# Substitutions in a nanobody designed against a PPOX class F420-dependent oxidoreductase

The target is a PPOX class F420-dependent oxidoreductase from Actinomycetes.

Target sequence: MRSRERFVAEPCAILGSIDHVSGGPHQVPVTFVVLERDGADHLYVPLDHKPKTSPNLKRFRNIRAHPTVSLLVNHYDPDWNHLWWAKADGSAVVTEADELPADLAEAFAAKYSQYVQLTPAGVVIDVTVTRWSGWSFTEL

Starting nanobody, numbered sequentially along the chain: QVQLQESGGGLVQPGGSLRLSCAASGTDVRYYLMGWYRQAPGKERELVASILGGGNTNYAESVEGRFTISRDNVKNTLYLQMNSLKPEDTAMYYCRDIERGSWGQGTQVTVSS

Predicted starting complex, target first:
């Protein structure tokens, strides 16, 4: 499954949600990890530690109102033979706890050195991925 | 089914070097978040180094500058180059597919004066 492979290799994705007020699209860049749980892929998006500059949980309000989400990663190259994108579609819940589960905190710290000292808070978006899709100009 | 097979451990003098290898199947070291962990006797297993599919690497403070994680995408093999070894590096070393949660069987590294 090349779309999944390309997606999980990237450090950043664009999270798409349904704006809970307007019903239109909402998109923000996010960090994430993907863990396999009970035979399904779960994509976790952490709470940003920048509360003053956060769009203040709009992504969480959107997801609580409409759990359908999409995440996109892409690769642009001036050599168009190297173009690709990958997408995860799924259903999300916002999980709130005093702290992250230990395995999730460990995965974030392994993927992002910044999270070793600044462990994300116990609020996380948990996406159950129902579909991986993608495209590439050439099959590499 | 992810399978990980470590090799390259052994006995080495302080200041010496070793290169650990982890042959992988059922996963792809090119794409998935991979790591080396270690467990000294009586201690918890700890992350030593990790590599993301895009190539970004992270290291525990205790090994930074001395250890290097790398991979060979053709051989589907993860490596840990360990230089300037110290007695406190003595541990069982494990390869892990972090996103899938899979572990290898481990390879022993012993640094003794």
């Amino acid at each position: 499954m090349r779309s999944r492979e390309r997606f999980v290799a990237e450090p950043c994705a664009i999270l798409g949600s349904i704006d809970h007020v307007s019903g239109g699209p909402h998109q923000v860049p996010v960090t994430f990890v993907v863990l396999e749980r009970d035979g399904a892929d779960h994509l976790y998006v952490p709470l940003d530690h920048k509360p003053k500059t956060s769009p203040n949980l709009k992504r969480f309000r959107n997801i609580r109102a409409h759990p359908t989400v999409s995440l996109l990663v892409n690769h642009y190259d001036p050599d168009w033979n190297h173009l690709w994108w990958a997408k995860a579609d799924g259903s999300a819940v916002v999980t709130e706890a005093d702290e992250l589960p230990a395995d999730l905190a460990e995965a974030f710290a392994a993927k992002y050195s910044q999270y070793v000292q600044l462990t994300p808070a116990g609020v996380v978006i948990d996406v159950t991925v129902t579909r991986w899709s993608g495209w590439s100009f050439t099959e590499l | 089914q992810v399978q990980l097979q470590e090799s390259g451990g052994g006995l080495v003098q302080p200041g010496g070097s070793l290169r650990l290898s982890c042959a992988a199947s059922g996963t792809d070291v090119r794409y998935y978040l991979m790591g080396w962990y270690r467990q000294a006797p009586g201690k918890e297993r700890e992350l030593v180094a990790s590599i993301l599919g895009g190539g970004n690497t992270n290291y525990a403070e205790s090994v930074e500058g001395r250890f290097t994680i790398s991979r060979d995408n053709v051989k589907n093999t993860l490596y840990l180059q360990m230089n300037s070894l110290k007695p406190e590096d003595t541990a069982m070393y494990y390869c892990r597919d972090i996103e899938r949660g899979s572990w290898g069987q481990g390879t022993q590294v012993t640094v003794s004066s």

All structures and binding effects described here are computed rather than measured.

## Round 1: G to N at position 54

In the binder's CDR2, G54 forms a backbone-to-backbone hydrogen bond with target A9. Relative to the starting design, substituting N is predicted to make the nanobody a better binder. N54 keeps that bond, and binder R30 moves near the like-charged target R2; neither explains the gain. This variant becomes the reference, the design on which further substitutions are made.

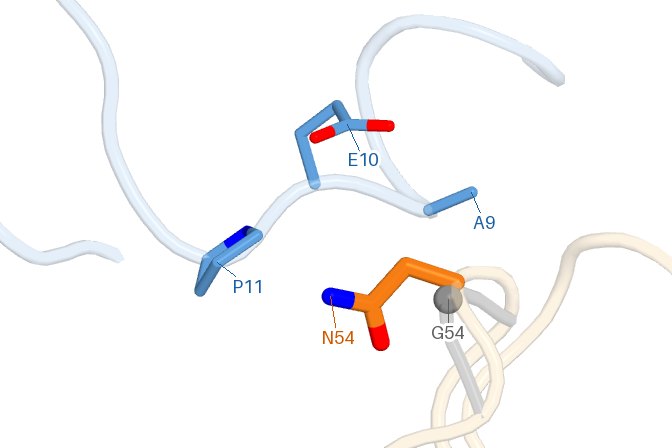
G to N at position 54 near A9, E10 and P11, with the old side chain gray, the new one orange and target residues blue. Only one of the repeated predictions is pictured each time, with dashes for its possible hydrogen bonds; only those that persist from model to model count as bonds in the text.

## Round 2: N to T at position 56

N56, also in CDR2, only grazes target P11. Under this substitution, predicted binding is essentially unaffected. T56 has no lasting contact with the target, suggesting that the position is peripheral. The reference keeps N56.

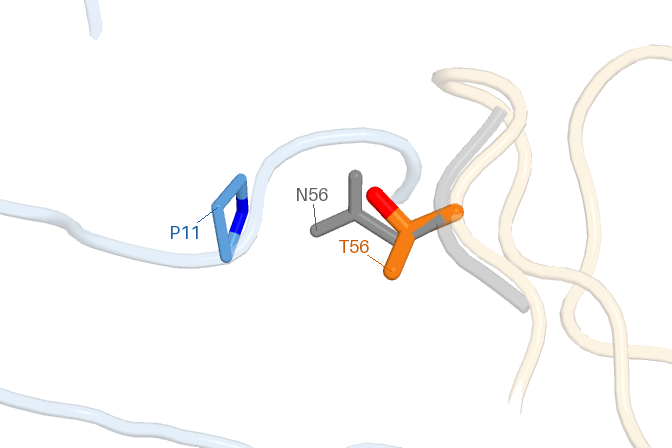
N to T at position 56, with target P11.

## Round 3: N to D at position 54

Binder N54 holds the backbone bond to target A9. According to the structural model, substituting D decreases binding. D54 loses the bond and only brushes A9 and P11. Its negative charge may be unwelcome near target E10, where a neutral amide is accommodated. N54 stays.

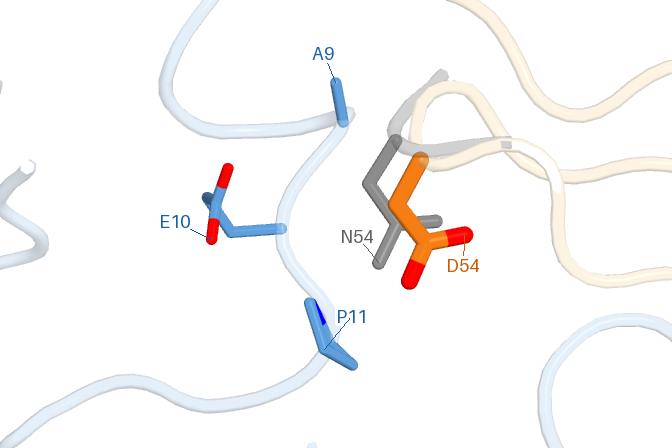
N to D at position 54, with target A9, E10 and P11.

## Round 4: Y to H at position 31 and N to F at position 54

Y31 in CDR1 rests against target E5, while N54 bonds to A9. Relative to the reference, the pair is predicted to make a much poorer binder. H31 still meets E5, but F54 has no stable contact. Binder Y32 and Y37 lose hydrogen bonds to target R4 and E106, respectively, although binder E99 gains a salt bridge to R4. Losing the A9 bond plausibly contributes, but the two effects cannot be separated. Neither substitution is kept.

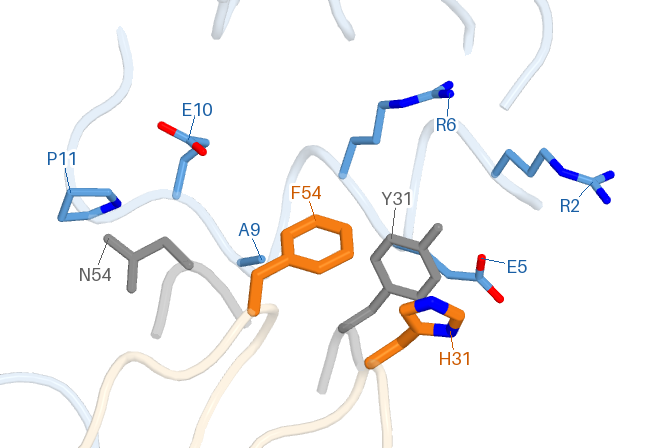
Y to H at position 31 and N to F at position 54, with target R2, E5, R6 and A9 to P11.

## Round 5: L to K at position 33

L33 in CDR1 lies against A110 and K111 on a target helix. With K here, predicted binding is far worse. The variant cannot be placed reliably on the target, so its contacts are unknown. Burying a positive charge beside K111, in place of a hydrophobic side chain, is a likely cause. L33 is retained.

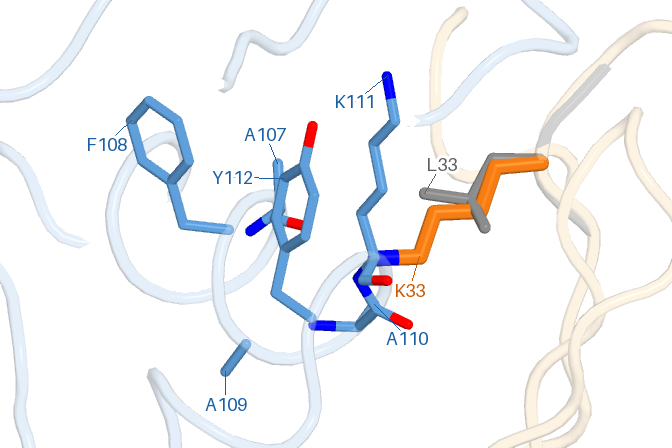
L to K at position 33, with the variant laid onto the earlier pose beside target A107 to Y112.

## Round 6: L to F at position 33

Here an aromatic ring replaces the leucine that meets target A110 and K111. In the model, this leaves binding about the same. F33 covers both residues, so the site apparently tolerates a somewhat larger hydrophobe. Elsewhere, gains and losses may cancel: binder N54 adds contact with A9 and E99 pairs with R4, while Y32 releases R4 and V8. The reference is unchanged.

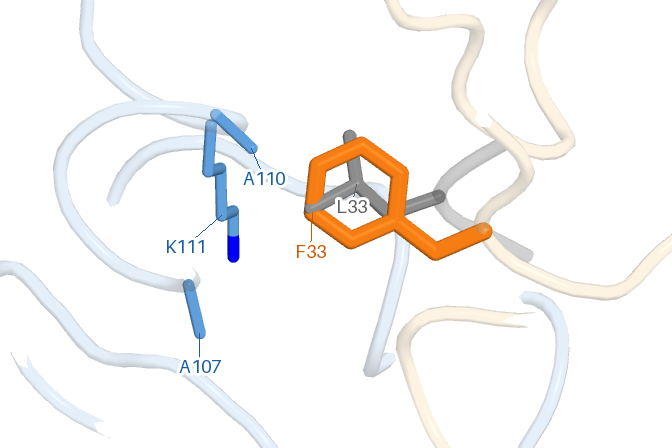
L to F at position 33, with target A107, A110 and K111.

## Round 7: D to T at position 28 and Y to W at position 31

Both CDR1 residues face target E5: D28 brings a like charge close to it, and Y31 leans on it. Together, the substitutions are predicted to make a better binder than the reference. Neutral T28 scarcely reaches E5, while W31 hydrogen-bonds to it and lies across both E5 and R6. Binder E99 also gains a salt bridge to R4, and R30 leaves R2. Reduced repulsion and broader packing could both help, and neither substitution can be credited alone. Both enter the reference.

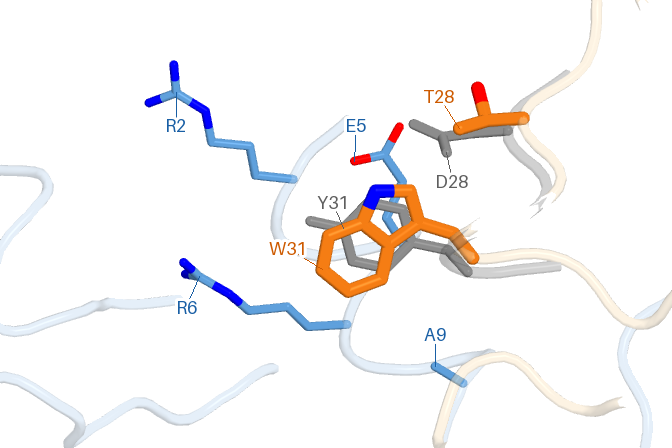
D to T at position 28 and Y to W at position 31, with target R2, E5, R6 and A9.

## Round 8: L to M at position 52 and N to K at position 56

L52 in CDR2 nestles among target A9, P11 and K111, and N56 lies at the edge of P11. Under these substitutions, modelled binding is much worse. M52 keeps P11 and K111 but loses A9, and K56 finds no consistent partner. Branched leucine may fill this junction better than flexible methionine, though the added charge could also matter. Both are discarded.

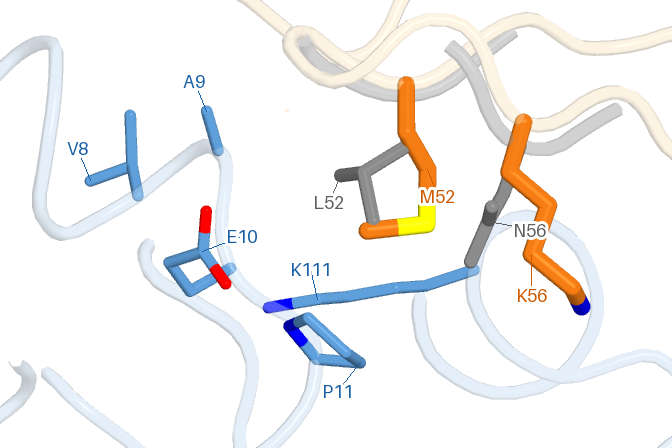
L to M at position 52 and N to K at position 56, with target V8 to P11 and K111.

## Round 9: W to N at position 31 and S to V at position 50

W31 engages target E5 and R6, while S50 in CDR2 sits against A110 and hydrogen-bonds to its backbone. According to the model, the pair sharply decreases binding. N31 makes no sustained contact, and V50 still touches A110 but has no hydroxyl to bond with it. Binder L52 also loses A9 and P11, and N54 loses its backbone bond. Weakening two anchors probably shifts the binder, with the share of each unknown. Neither is carried forward.

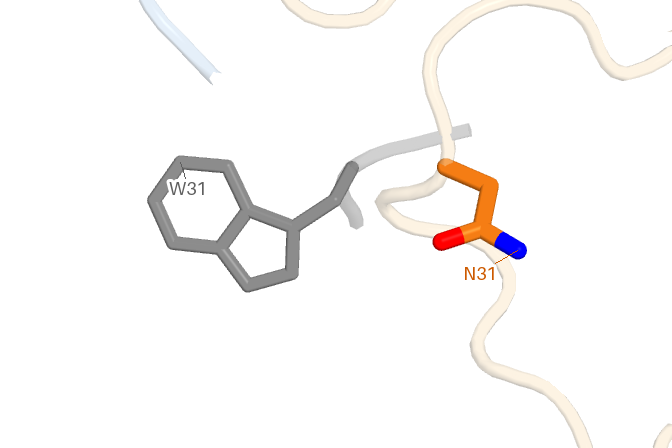
W to N at position 31, with the old binder laid onto the new pose and no target residue near enough to draw.

## Round 10: L to M at position 33

This substitution removes the branch from the side chain that contacts target A110 and K111. Relative to the reference, it yields a poorer predicted binder. M33 keeps both contacts, but binder W31 loses its E5 hydrogen bond and its contact with R6, and Y32 loses V8. The shape of residue 33 may therefore help position the rest of CDR1. L33 remains.

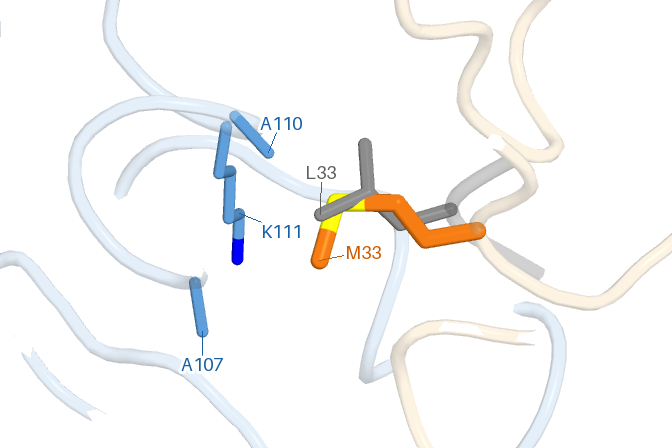
L to M at position 33, with target A107, A110 and K111.

## Round 11: L to W at position 33

The leucine against target A110 and K111 now gives way to the largest side chain. With W, binding is expected to be far worse. W33 additionally reaches target V33 and A107, yet binder W31 and Y32 suffer the same losses as with methionine. The indole probably exceeds the space that accepted phenylalanine and displaces the loop. The reference keeps L33.

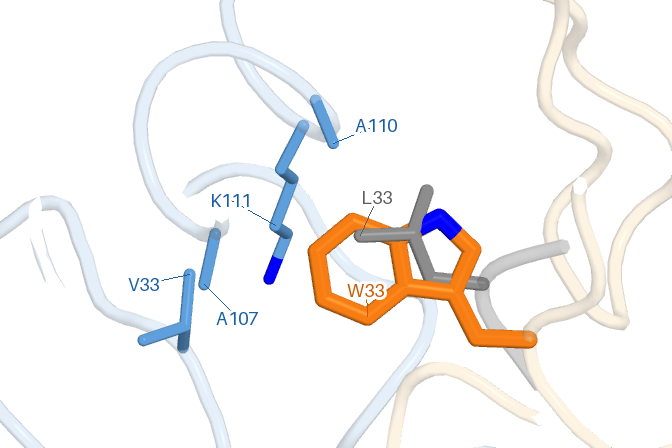
L to W at position 33, with target V33, A107, A110 and K111.

## Round 12: W to Y at position 31 and E to D at position 99

W31 bonds to target E5 and covers E5 and R6. E99 in CDR3 forms a salt bridge with R4, contacts V8 and V34, and bonds backbone to backbone with E36. In the model, the pair decreases binding. Y31 retains the packing without the hydrogen bond, while D99 loses both polar links and only skims V8 and the V34 to E36 strand. Aspartate seems too short for this site, although either substitution may contribute. Neither is adopted.

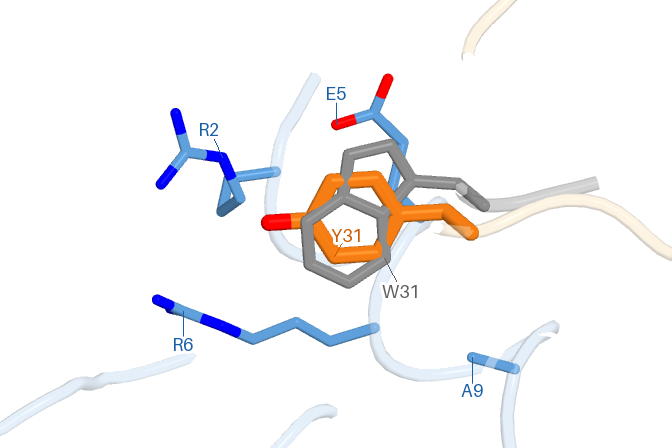
W to Y at position 31, with target R2, E5, R6 and A9.

## Round 13: S to D at position 50 and I to V at position 98

S50 bonds to the backbone of target A110, and I98 in CDR3 touches A107. These substitutions are predicted to make a far poorer binder than the reference. No dependable arrangement of the complex emerges. Aspartate cannot ordinarily donate a hydrogen bond to a backbone carbonyl, and valine offers less surface to A107, so either could be responsible. The reference stands.

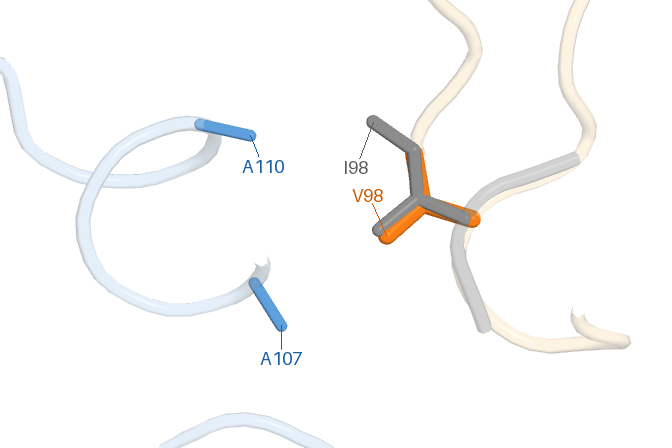
I to V at position 98, with the variant laid onto the earlier pose beside target A107 and A110.

## Round 14: I to H at position 98

Binder I98 meets the target helix at A107. Under substitution to H, predicted binding is better. H98 contacts both A107 and A110, suggesting that a flat ring covers these small side chains more fully than isoleucine does. H98 joins the reference.

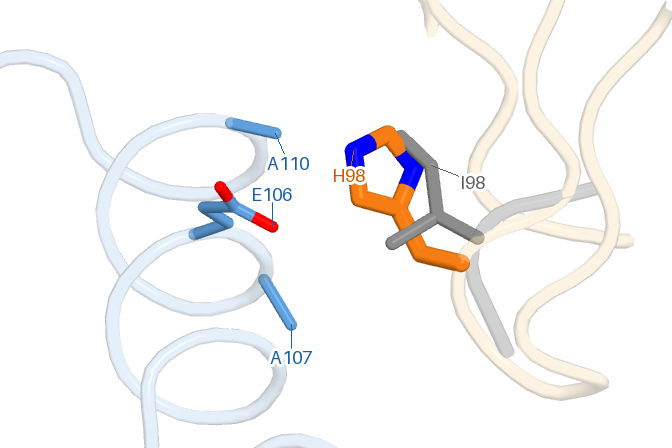
I to H at position 98, with target E106, A107 and A110.

## Round 15: W to H at position 31

In the current reference, W31 spreads over target R2, E5 and R6 and hydrogen-bonds to E5. According to the structural model, substituting H greatly decreases binding. H31 preserves the E5 bond but loses both arginines, while binder Y32 loses V8 and L52 loses P11. This single substitution implies that the hydrogen bond is insufficient without the broad indole surface. W31 is retained.

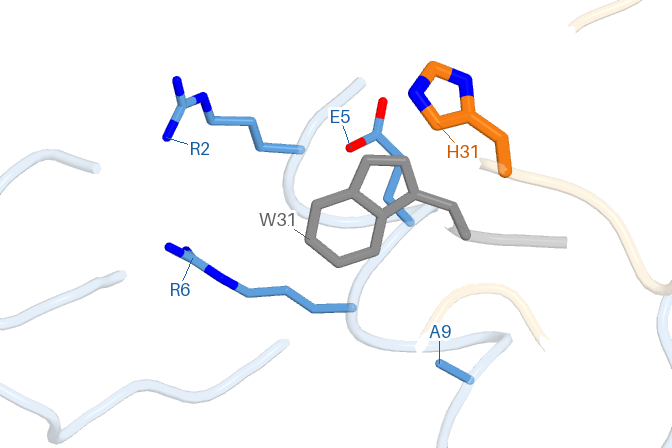
W to H at position 31, with target R2, E5, R6 and A9.

## The final design

The best design is that of round 14, carrying T28, W31, N54 and H98. It is predicted to bind far better than the starting nanobody, and its interface is modelled with confidence.

Final sequence: QVQLQESGGGLVQPGGSLRLSCAASGTTVRWYLMGWYRQAPGKERELVASILGNGNTNYAESVEGRFTISRDNVKNTLYLQMNSLKPEDTAMYYCRDHERGSWGQGTQVTVSS

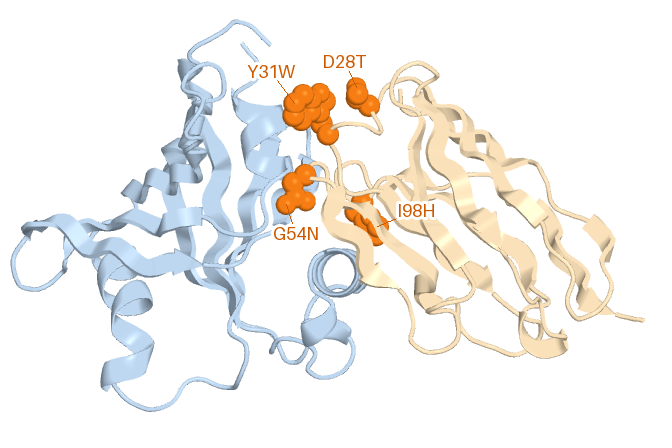
The final complex, with the target pale blue, the binder pale orange and side chains that differ from the start as orange spheres.

## What the target asks of a binder

Along the target's N-terminal helix, the predictions favor a broad aromatic hydrogen-bond donor, W31, over R2, E5 and R6, and a neutral N54 whose backbone bonds to A9. Binder L52 spans A9, P11 and K111, and E99 reaches from R4 to the strand at V34 and E36; both are worth preserving, though each was changed only in a pair.

At the helix bearing A107 and A110, they favor L or F at binder position 33 and a histidine ring at 98. The hydroxyl of S50, likewise varied only in pairs, bonds to the A110 backbone. The untested N58, R96 and R100 add polar links to the A110 and K111 backbone, E106 and E36, respectively.

The predictions disfavor smaller residues at position 31, K, M or W at 33, and D at 54. With less certainty, they also disfavor acidic residues at 28 and 50 and a shorter side chain at 99.